Q: What chemical problem does this site on Prp, the ribosomal processing cysteine protease of Bacillota, pose for an antibody?

A: It spans helix, loop and strand, mixing charged and polar groups with hydrophobic patches. A binder must replace the hydrogen bonds those groups make with water while fitting an uneven surface. All structures and outcomes here are computed, and no experiment backs them.

Q: The target sequence is: MIKATIYHNSRKQLCGYCISGHAGFAQKGEDIVCAAVSILAINTVNAIEQLTTTHFHCNANEQKGGYLKIILSDAEKGINHDTELLLKAMVMGLEDLSKEYKKYIRLNYEEV

The starting Fv is: VH: QVQLLESGAELARPGASVKLSCKASGYTFKYYRMQWVRQRPGQGLEWIGAIFPLNGNARYSQKFKGKATLTADTSSSTASMQLSSLASEDSAVYYCARLDNRDTYWGQGTSVTVSS VL: DIQMTQSPSSLSASLGGKVTITCKANQDIDDNLAWYQHKPGKGPRLLIYYADDLKSGISSRFSGSGSGRDYSFSISNLEPEDAATYYCLQDDDWPLTFGGGTKLEIK

Backbone model:
């Protein structure tokens, strides 16, 4: 089971995410979802870094099925438009996967 | 506590290259951009470029493309800048820095002197 | 590239006085602006970030304001230690760019 948590600030802006279980080996079908989630999550941190000046904390561990956590710095000040757009694009992809592959991915939302 | 310790002063001849280093401690090096800034004598601060050690991506001010090359070694928590084809206008103090708003830290500066 | 026009380039002021320095961007930078103090032989020191947020441990004599393209920085009740060069820095878009600097002398 892949777990995806999407973080919001108090203004309901997306401000981070945590993905776990996305790099583990799994039964056939689950490995397709792992690959898709891994690409979405990793590309999003790289896009934020490359395409924006937004500051963030990134914690990643490729051991034991993978772990990636991204939290935007100073989220209480508001989120840069381009950075929030990149996060929204990733969330669209995760929601589509969650609908199609309900047994392999769990998507949750939390306020930070 | 966060510290950025830069390498010692450099004296070089025109046309040479130097490699400046910045050793980070007190934080997880690979998760934060490292930035480089210079000040020529009597001039203001100039942004040179930045590198993200996690993925090795570097970017440069247009002025420093072809002059500066940024690298990062996560195993030693060390960022480096190579300056090539040195000329007298490259004589300056060079800083490494994290420029992350309230999480901003600067190295002490490395003096580079290019003389004939 | 975002260009930062900082003024004045130098100024001289008396102890206990107040000074104001400005930075103007050539496009909206959405408060992504920092103010630094730089003294010879030391690395720059962050005073203000996000246009008006005082860095922890920095005196409330320092303040920042502005929005959009127009930003200001002030020092009140000037002390001898305030003699330095001051810079704005935008981090709204790559490449990051500094203002030209303001050299402050205390009489």
């Amino acid at each position: 089971m892949i777990k995806a948590t999407i973080y919001h600030n108090s203004r309901k802006q997306l401000c981070g995410y945590c993905i776990s279980g996305h790099a583990g080996f799994a039964q056939k079908g689950e490995d397709i979802v792992c690959a898709a989630v891994s690409i979405l999550a990793i590309n999003t941190v790289n896009a934020i870094e490359q395409l924006t000046t937004t500051h963030f904390h990134c914690n990643a561990n490729e051991q034991k099925g993978g772990y990636l956590k991204i939290i935007l710095s100073d989220a209480e000040k508001g989120i840069n438009h381009d950075t929030e757009l990149l996060l929204k694009a990733m969330v669209m992809g995760l929601e589509d996967l969650s609908k199609e592959y309900k047994k392999y991915i769990r998507l949750n939302y939390e306020e930070v | 506590q966060v510290q950025l310790l830069e390498s010692g002063a450099e004296l070089a001849r025109p046309g040479a290259s130097v490699k400046l280093s910045c050793k980070a401690s007190g934080y997880t090096f690979k998760y934060y951009r490292m930035q480089w800034v210079r000040q020529r004598p009597g001039q203001g601060l100039e942004w040179i470029g930045a590198i993200f050690p996690l993925n090795g991506n570097a970017r440069y001010s247009q002025k420093f493309k072809g002059k500066a090359t940024l690298t990062a070694d996560t195993s030693s928590s060390t960022a480096s800048m190579q300056l090539s084809s040195l000329a007298s206008e490259d004589s300056a103090v060079y800083y490494c820095a994290r420029l992350d708003n309230r999480d901003t830290y600067w190295g002490q500066g490395t003096s580079v002197t290019v003389s004939s | 590239d975002i260009q930062m026009t900082q003024s004045p380039s130098s100024l001289s002021a008396s102890l206990g006085g107040k000074v104001t320095i400005t930075c103007k961007a050539n496009q909206d930078i959405d408060d992504n602006l920092a103010w630094y103090q730089h003294k010879p032989g030391k690395g720059p020191r962050l005073l203000i970030y996000y246009a008006d947020d005082l860095k922890s441990g920095i005196s409330s004599r320092f303040s920042g304001s502005g929005s959009g393209r127009d930003y200001s920085f002030s020092i009140s009740n000037l002390e001898p230690e305030d003699a330095a060069t001051y810079y704005c820095l935008q981090d709204d878009d790559w490449p990051l760019t500094f203002g030209g600097g303001t050299k402050l002398e205390i009489k």

How are residues named?

A: Numbering is sequential along each chain. Antibody residues are marked heavy or light; unmarked ones belong to the target. Each variant is compared with the parent sequence, the best design so far.

Q: Heavy R59, in CDR-H2, forms a salt bridge with E49, rests against Q50 and hydrogen-bonds to both backbones. Does heavy R59Y gain or lose affinity?

A: It is predicted to lose a great deal, and no reliable binding mode emerges. Tyrosine cannot pair charges with E49, which probably matters.

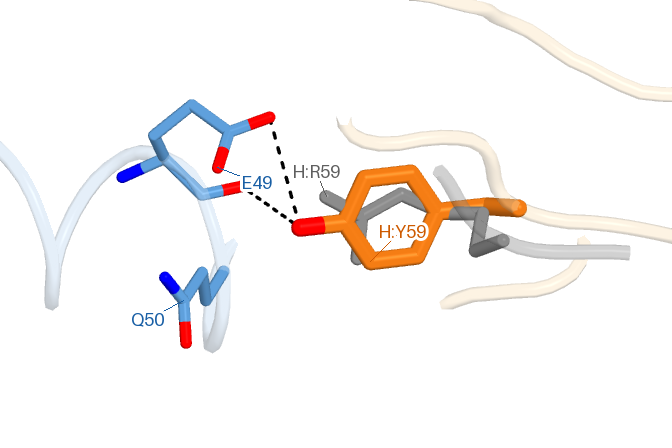
Heavy R59Y near E49 and Q50, with the old side chain gray, the new one orange and target residues blue. The close-ups each come from a single predicted structure, whose polar contacts are dashed; a bond that most other predictions lack is treated as absent in the text.

Q: Light D92, in CDR-L3, hydrogen-bonds to T53 through its backbone. Is light D92R harmful or helpful?

A: Helpful, by the prediction, so it enters the parent sequence. The backbone bond is unchanged, and direct contacts do not explain the gain.

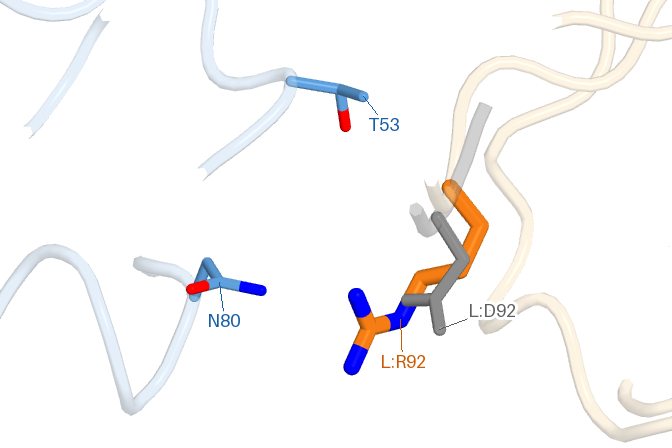
Light D92R near T53 and N80.

Q: Heavy D100, in CDR-H3, hydrogen-bonds to H55. Should heavy D100E go into affinity maturation?

A: Optional; predicted binding is about the same, and the parent sequence stays. Glutamate keeps the bond and also leans on H55, so the extra methylene seems merely tolerated.

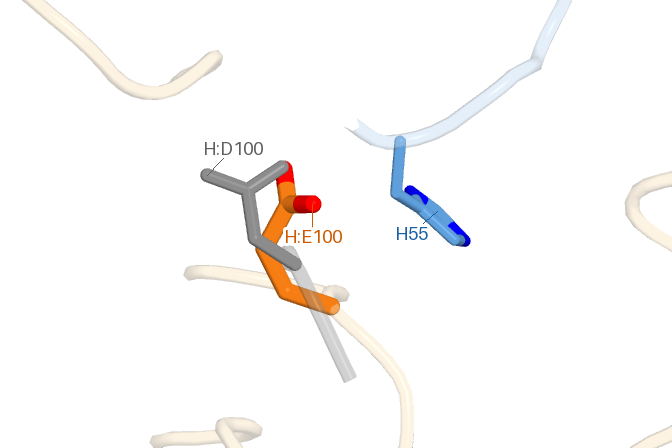
Heavy D100E beside H55.

Q: Heavy R33, in CDR-H1, forms a salt bridge with E49, lies against E49 and T53, and hydrogen-bonds to the backbone of E49, T52 and T54. Light R92 has its backbone bond to T53. Tighter or looser binding after heavy R33K + light R92K?

A: Far looser, in the model, with no dependable placement. Both charges survive, but lysine lacks the broad guanidinium group that can reach several carbonyls at once. That makes heavy R33K the likelier cause, though the pair does not isolate it.

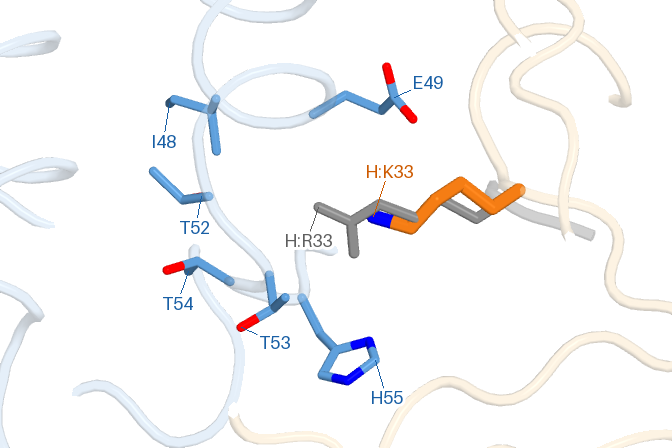
Heavy R33K near E49, T52, T53 and T54.

Q: Heavy N101 only grazes H55 and D74, while light W94 covers T52 and T53 and hydrogen-bonds to the T52 backbone. Does heavy N101I + light W94Y gain or lose affinity?

A: It loses heavily in the prediction. The antibody shifts: heavy I101 meets H57, light Y94 meets H55, and heavy R33 loses its backbone bonds to E49 and T52. The tryptophan may have held the loop in register, but either substitution could contribute.

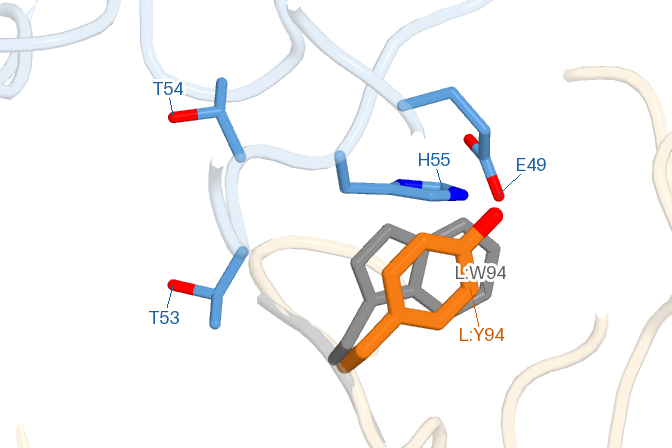
Light W94Y near E49, T53, T54 and H55, with the old binder laid onto the new pose.

Q: In the parent sequence carrying light D92R, heavy R59 still forms its salt bridge with E49. Is heavy R59Y harmful or helpful here?

A: Harmful, the model suggests, so arginine stays. Tyrosine hydrogen-bonds to E49 and lies against E49 and Q50, but these neutral contacts apparently cannot replace the charge pair.

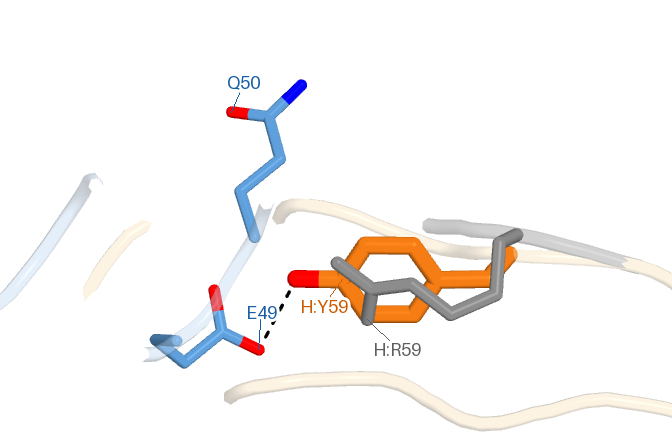
Heavy R59Y beside E49 and Q50.

Q: Heavy N55, in CDR-H2, hydrogen-bonds to N46. Should heavy N55E go forward?

A: No; it is expected to undermine binding severely, and the complex becomes uncertain. A carboxylate here may be repelled by nearby E49.

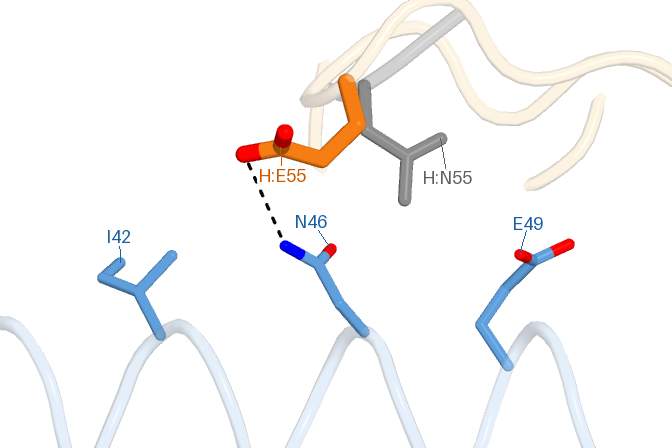
Heavy N55E near I42, N46 and E49.

Q: Heavy L54 just brushes V45 and N46. Light D91 hydrogen-bonds to H55 and, through its backbone, to T53. Tighter or looser after heavy L54Y + light D91L?

A: Neither, as modelled, and the pair is set aside. Heavy Y54 reaches A60, while light L91 keeps the backbone bond but loses the one to H55. Gains and losses may cancel, or both may be minor.

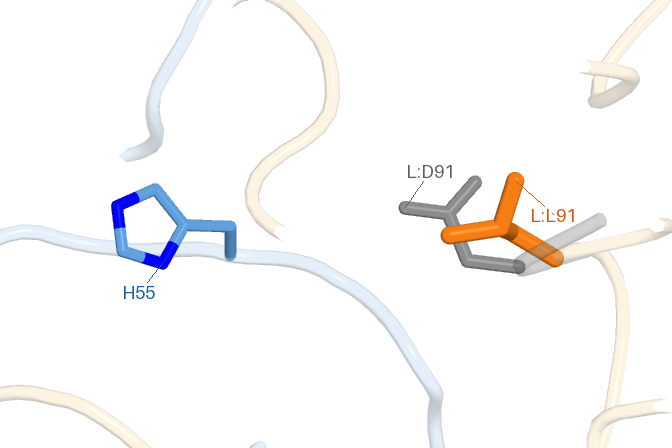
Light D91L beside H55.

Q: Heavy F52, in CDR-H2, sits against E49 and F56. Does heavy F52R gain or lose affinity?

A: A large loss is predicted, with no convincing fit. Although E49 is acidic, this spot probably needs a flat, nonpolar ring, and another cation may crowd heavy R33 and heavy R59.

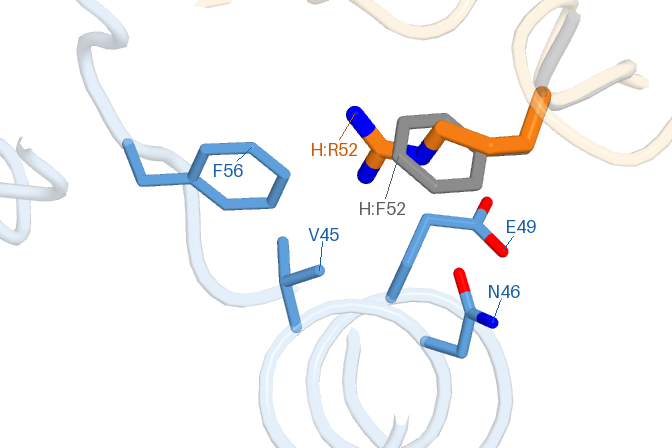
Heavy F52R near V45, N46, E49 and F56, with the variant laid onto the earlier design's pose.

Q: Heavy L99 hydrogen-bonds to H55 through its backbone. Is heavy L99S harmful or helpful?

A: Harmful, according to the prediction. Serine scarcely reaches H55, which now bonds to heavy N101 instead of heavy D100. Leucine's bulk may support the shape of CDR-H3.

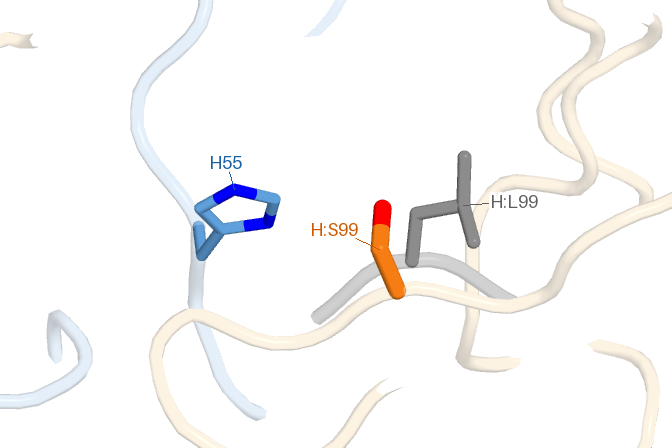
Heavy L99S beside H55.

Q: Heavy R33 holds E49 and the adjoining loop backbone, and heavy D100 hydrogen-bonds to H55. Should heavy R33Q + heavy D100A go forward?

A: No; predicted binding falls sharply, leaving no trustworthy arrangement. Glutamine is shorter than arginine and uncharged, and alanine has no hydrogen-bonding side chain. Their effects cannot be separated.

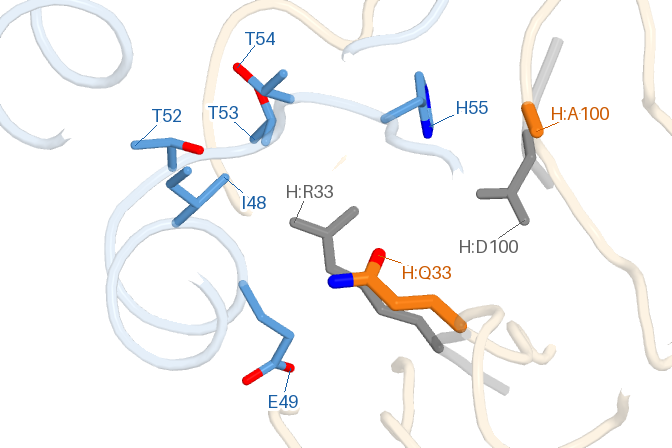
Heavy R33Q + heavy D100A near E49, T52, T53, T54 and H55.

Q: Heavy Y31, in CDR-H1, lies on C58, A60 and L68, while light L96 has only slight contact with T53. Tighter or looser after heavy Y31R + light L96A?

A: Much looser, as computed, and the antibody finds no clear position. Arginine plausibly suits that nonpolar strand patch poorly, though shrinking light L96 could also disturb the antibody's own packing.

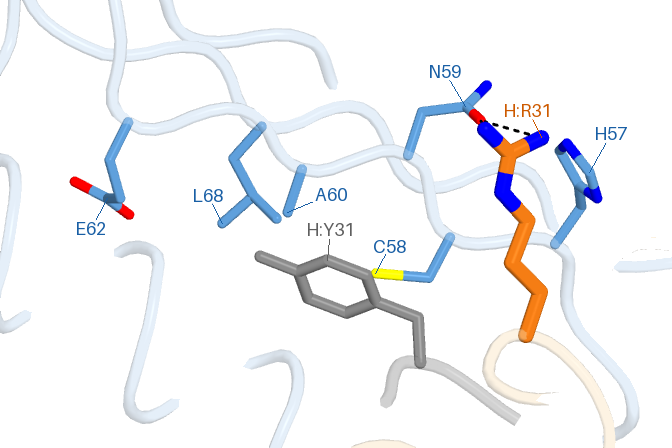
Heavy Y31R near C58, N59, A60 and L68.

Q: Heavy D100 hydrogen-bonds to H55, and heavy N101 skims H55 and D74. Does heavy D100E + heavy N101I gain or lose affinity?

A: It gains predicted affinity, and both substitutions join the parent sequence. Heavy I101 packs against H55 as heavy E100 largely lets go, and light Y50 gains a hydrogen bond to D74. Heavy D100E alone is neutral, which points to isoleucine covering the histidine ring, although it may need the glutamate beside it. This also casts suspicion on light W94Y in the earlier pair.

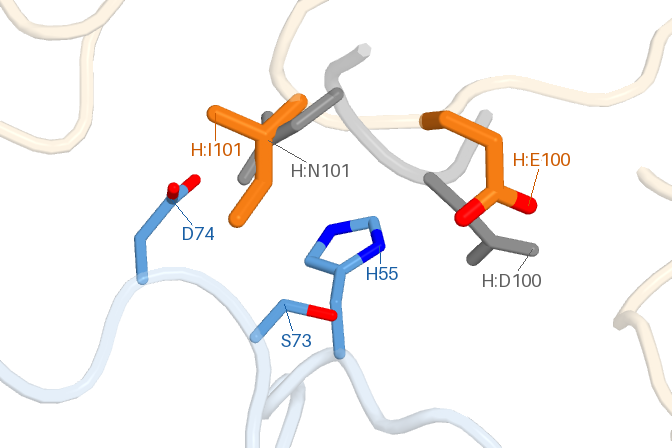
Heavy D100E + heavy N101I near H55, S73 and D74.

Q: Heavy N55 now hydrogen-bonds to both N46 and E49. Is heavy N55Y harmful or helpful?

A: Helpful, the prediction says, and it is carried forward. The ring settles on V45 and N46, while heavy N57 takes over the hydrogen bonds to N46 and E49. The likely benefit is more helix surface buried, with the polar groups still satisfied and no negative charge added.

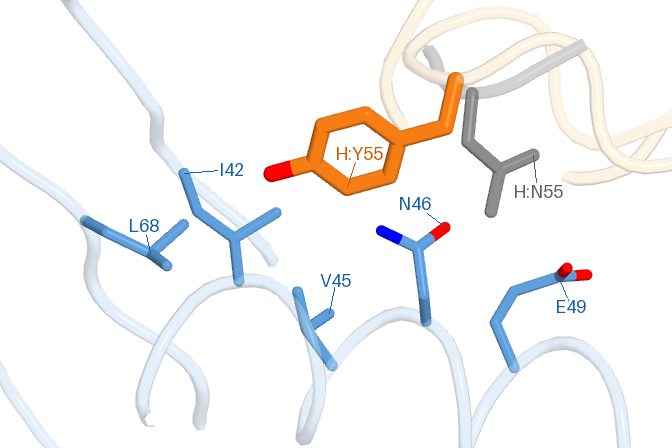
Heavy N55Y near I42, V45, N46, E49 and L68.

Q: With heavy Y55 resting on V45 and N46, should heavy Y55V go forward?

A: No; it appears to weaken modelled binding. Valine makes only marginal contact with N46, so hydrophobicity without reach seems insufficient.

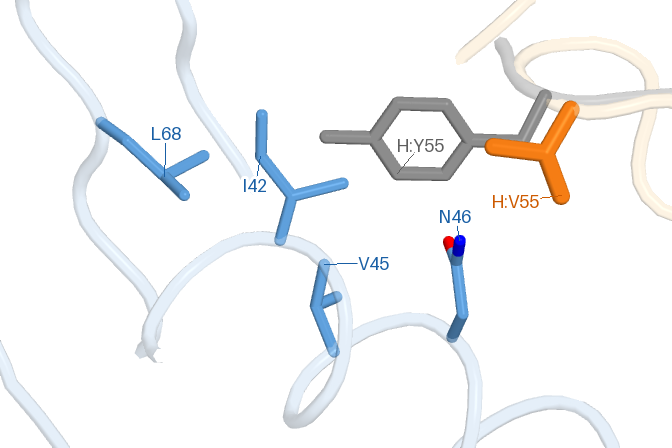
Heavy Y55V near I42, V45, N46 and L68.

Q: Light D53, in CDR-L2, forms a salt bridge with K77. Tighter or looser after light D53Y?

A: Neither, by the prediction, so aspartate remains. Tyrosine lies against E76 and K77, and heavy R102 switches its salt bridge from D74 to E76. This edge seems able to trade one kind of contact for another.

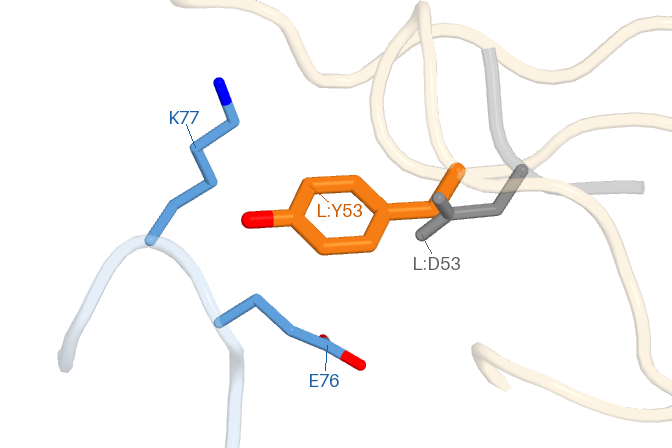
Light D53Y beside E76 and K77.

Q: Heavy R33 pairs with E49 and bonds to the backbone of E49, T52, T53 and T54, while heavy Y55 covers V45 and N46. Does heavy R33Y + heavy Y55D gain or lose affinity?

A: The computed loss is large, with no credible docking. Either substitution could be responsible: one removes the cation at E49, and the other swaps a ring for an acid nearby.

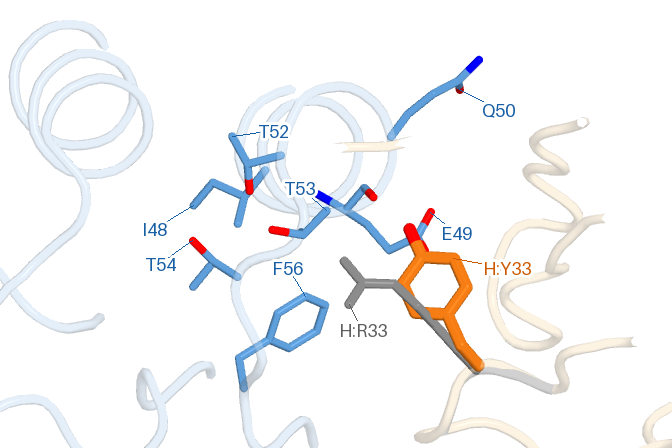
Heavy R33Y near E49, T52, T53 and T54, with the variant laid onto the earlier design's pose.

Q: Starting from those same heavy R33 contacts, is heavy R33H alone harmful or helpful?

A: Very harmful, as predicted, and no well-defined complex results. Histidine is short and mostly neutral, so it probably cannot both pair with E49 and span the loop carbonyls. This variant isolates the position, and it agrees with the paired variants carrying lysine, glutamine or tyrosine there.

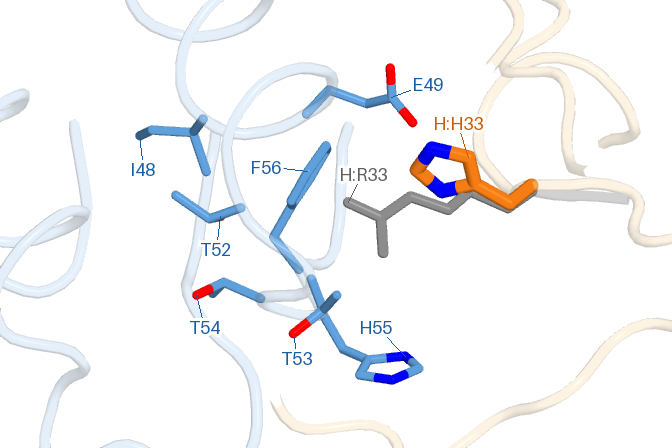
Heavy R33H near E49, T52, T53 and T54, with the variant laid onto the earlier design's pose.

Q: Which design is best overall?

A: The one with heavy N55Y + heavy D100E + heavy N101I + light D92R. Its predicted binding is far better than the starting design's, and its interface is modelled with confidence.

Its sequence is: VH: QVQLLESGAELARPGASVKLSCKASGYTFKYYRMQWVRQRPGQGLEWIGAIFPLYGNARYSQKFKGKATLTADTSSSTASMQLSSLASEDSAVYYCARLEIRDTYWGQGTSVTVSS VL: DIQMTQSPSSLSASLGGKVTITCKANQDIDDNLAWYQHKPGKGPRLLIYYADDLKSGISSRFSGSGSGRDYSFSISNLEPEDAATYYCLQDRDWPLTFGGGTKLEIK

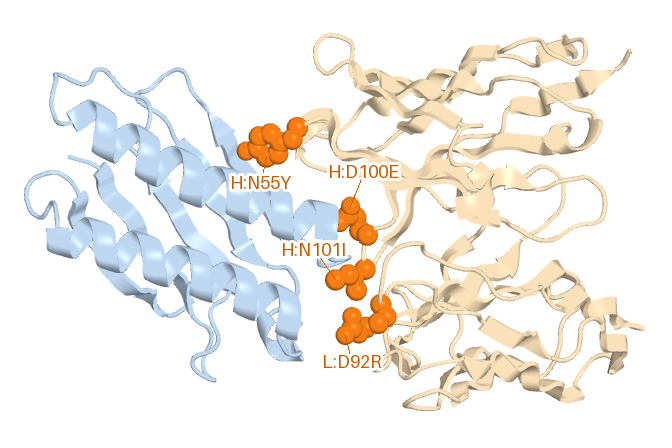
The final complex, with the target pale blue, the binder pale orange and side chains that differ from the start as orange spheres.

Q: What does this target want from a binder?

A: The predictions favor an interface centered on E49 and the loop from T52 to T54. They favor arginine at heavy 33 for charge and backbone hydrogen bonds, arginine at heavy 59 for pairing with E49, and phenylalanine at heavy 52 against E49 and F56. Around that center they prefer a large neutral ring at heavy 55, leucine at heavy 99, isoleucine at heavy 101 alongside heavy E100, and, for unclear reasons, arginine at light 92. Heavy Y31 and light W94 look worth keeping, though the evidence comes from paired substitutions, whereas light 53 tolerates either an acid or a ring.

They disfavor replacing the arginines at E49, putting a cation at heavy 52, shrinking heavy 99, and placing an acid or a short hydrophobic side chain at heavy 55.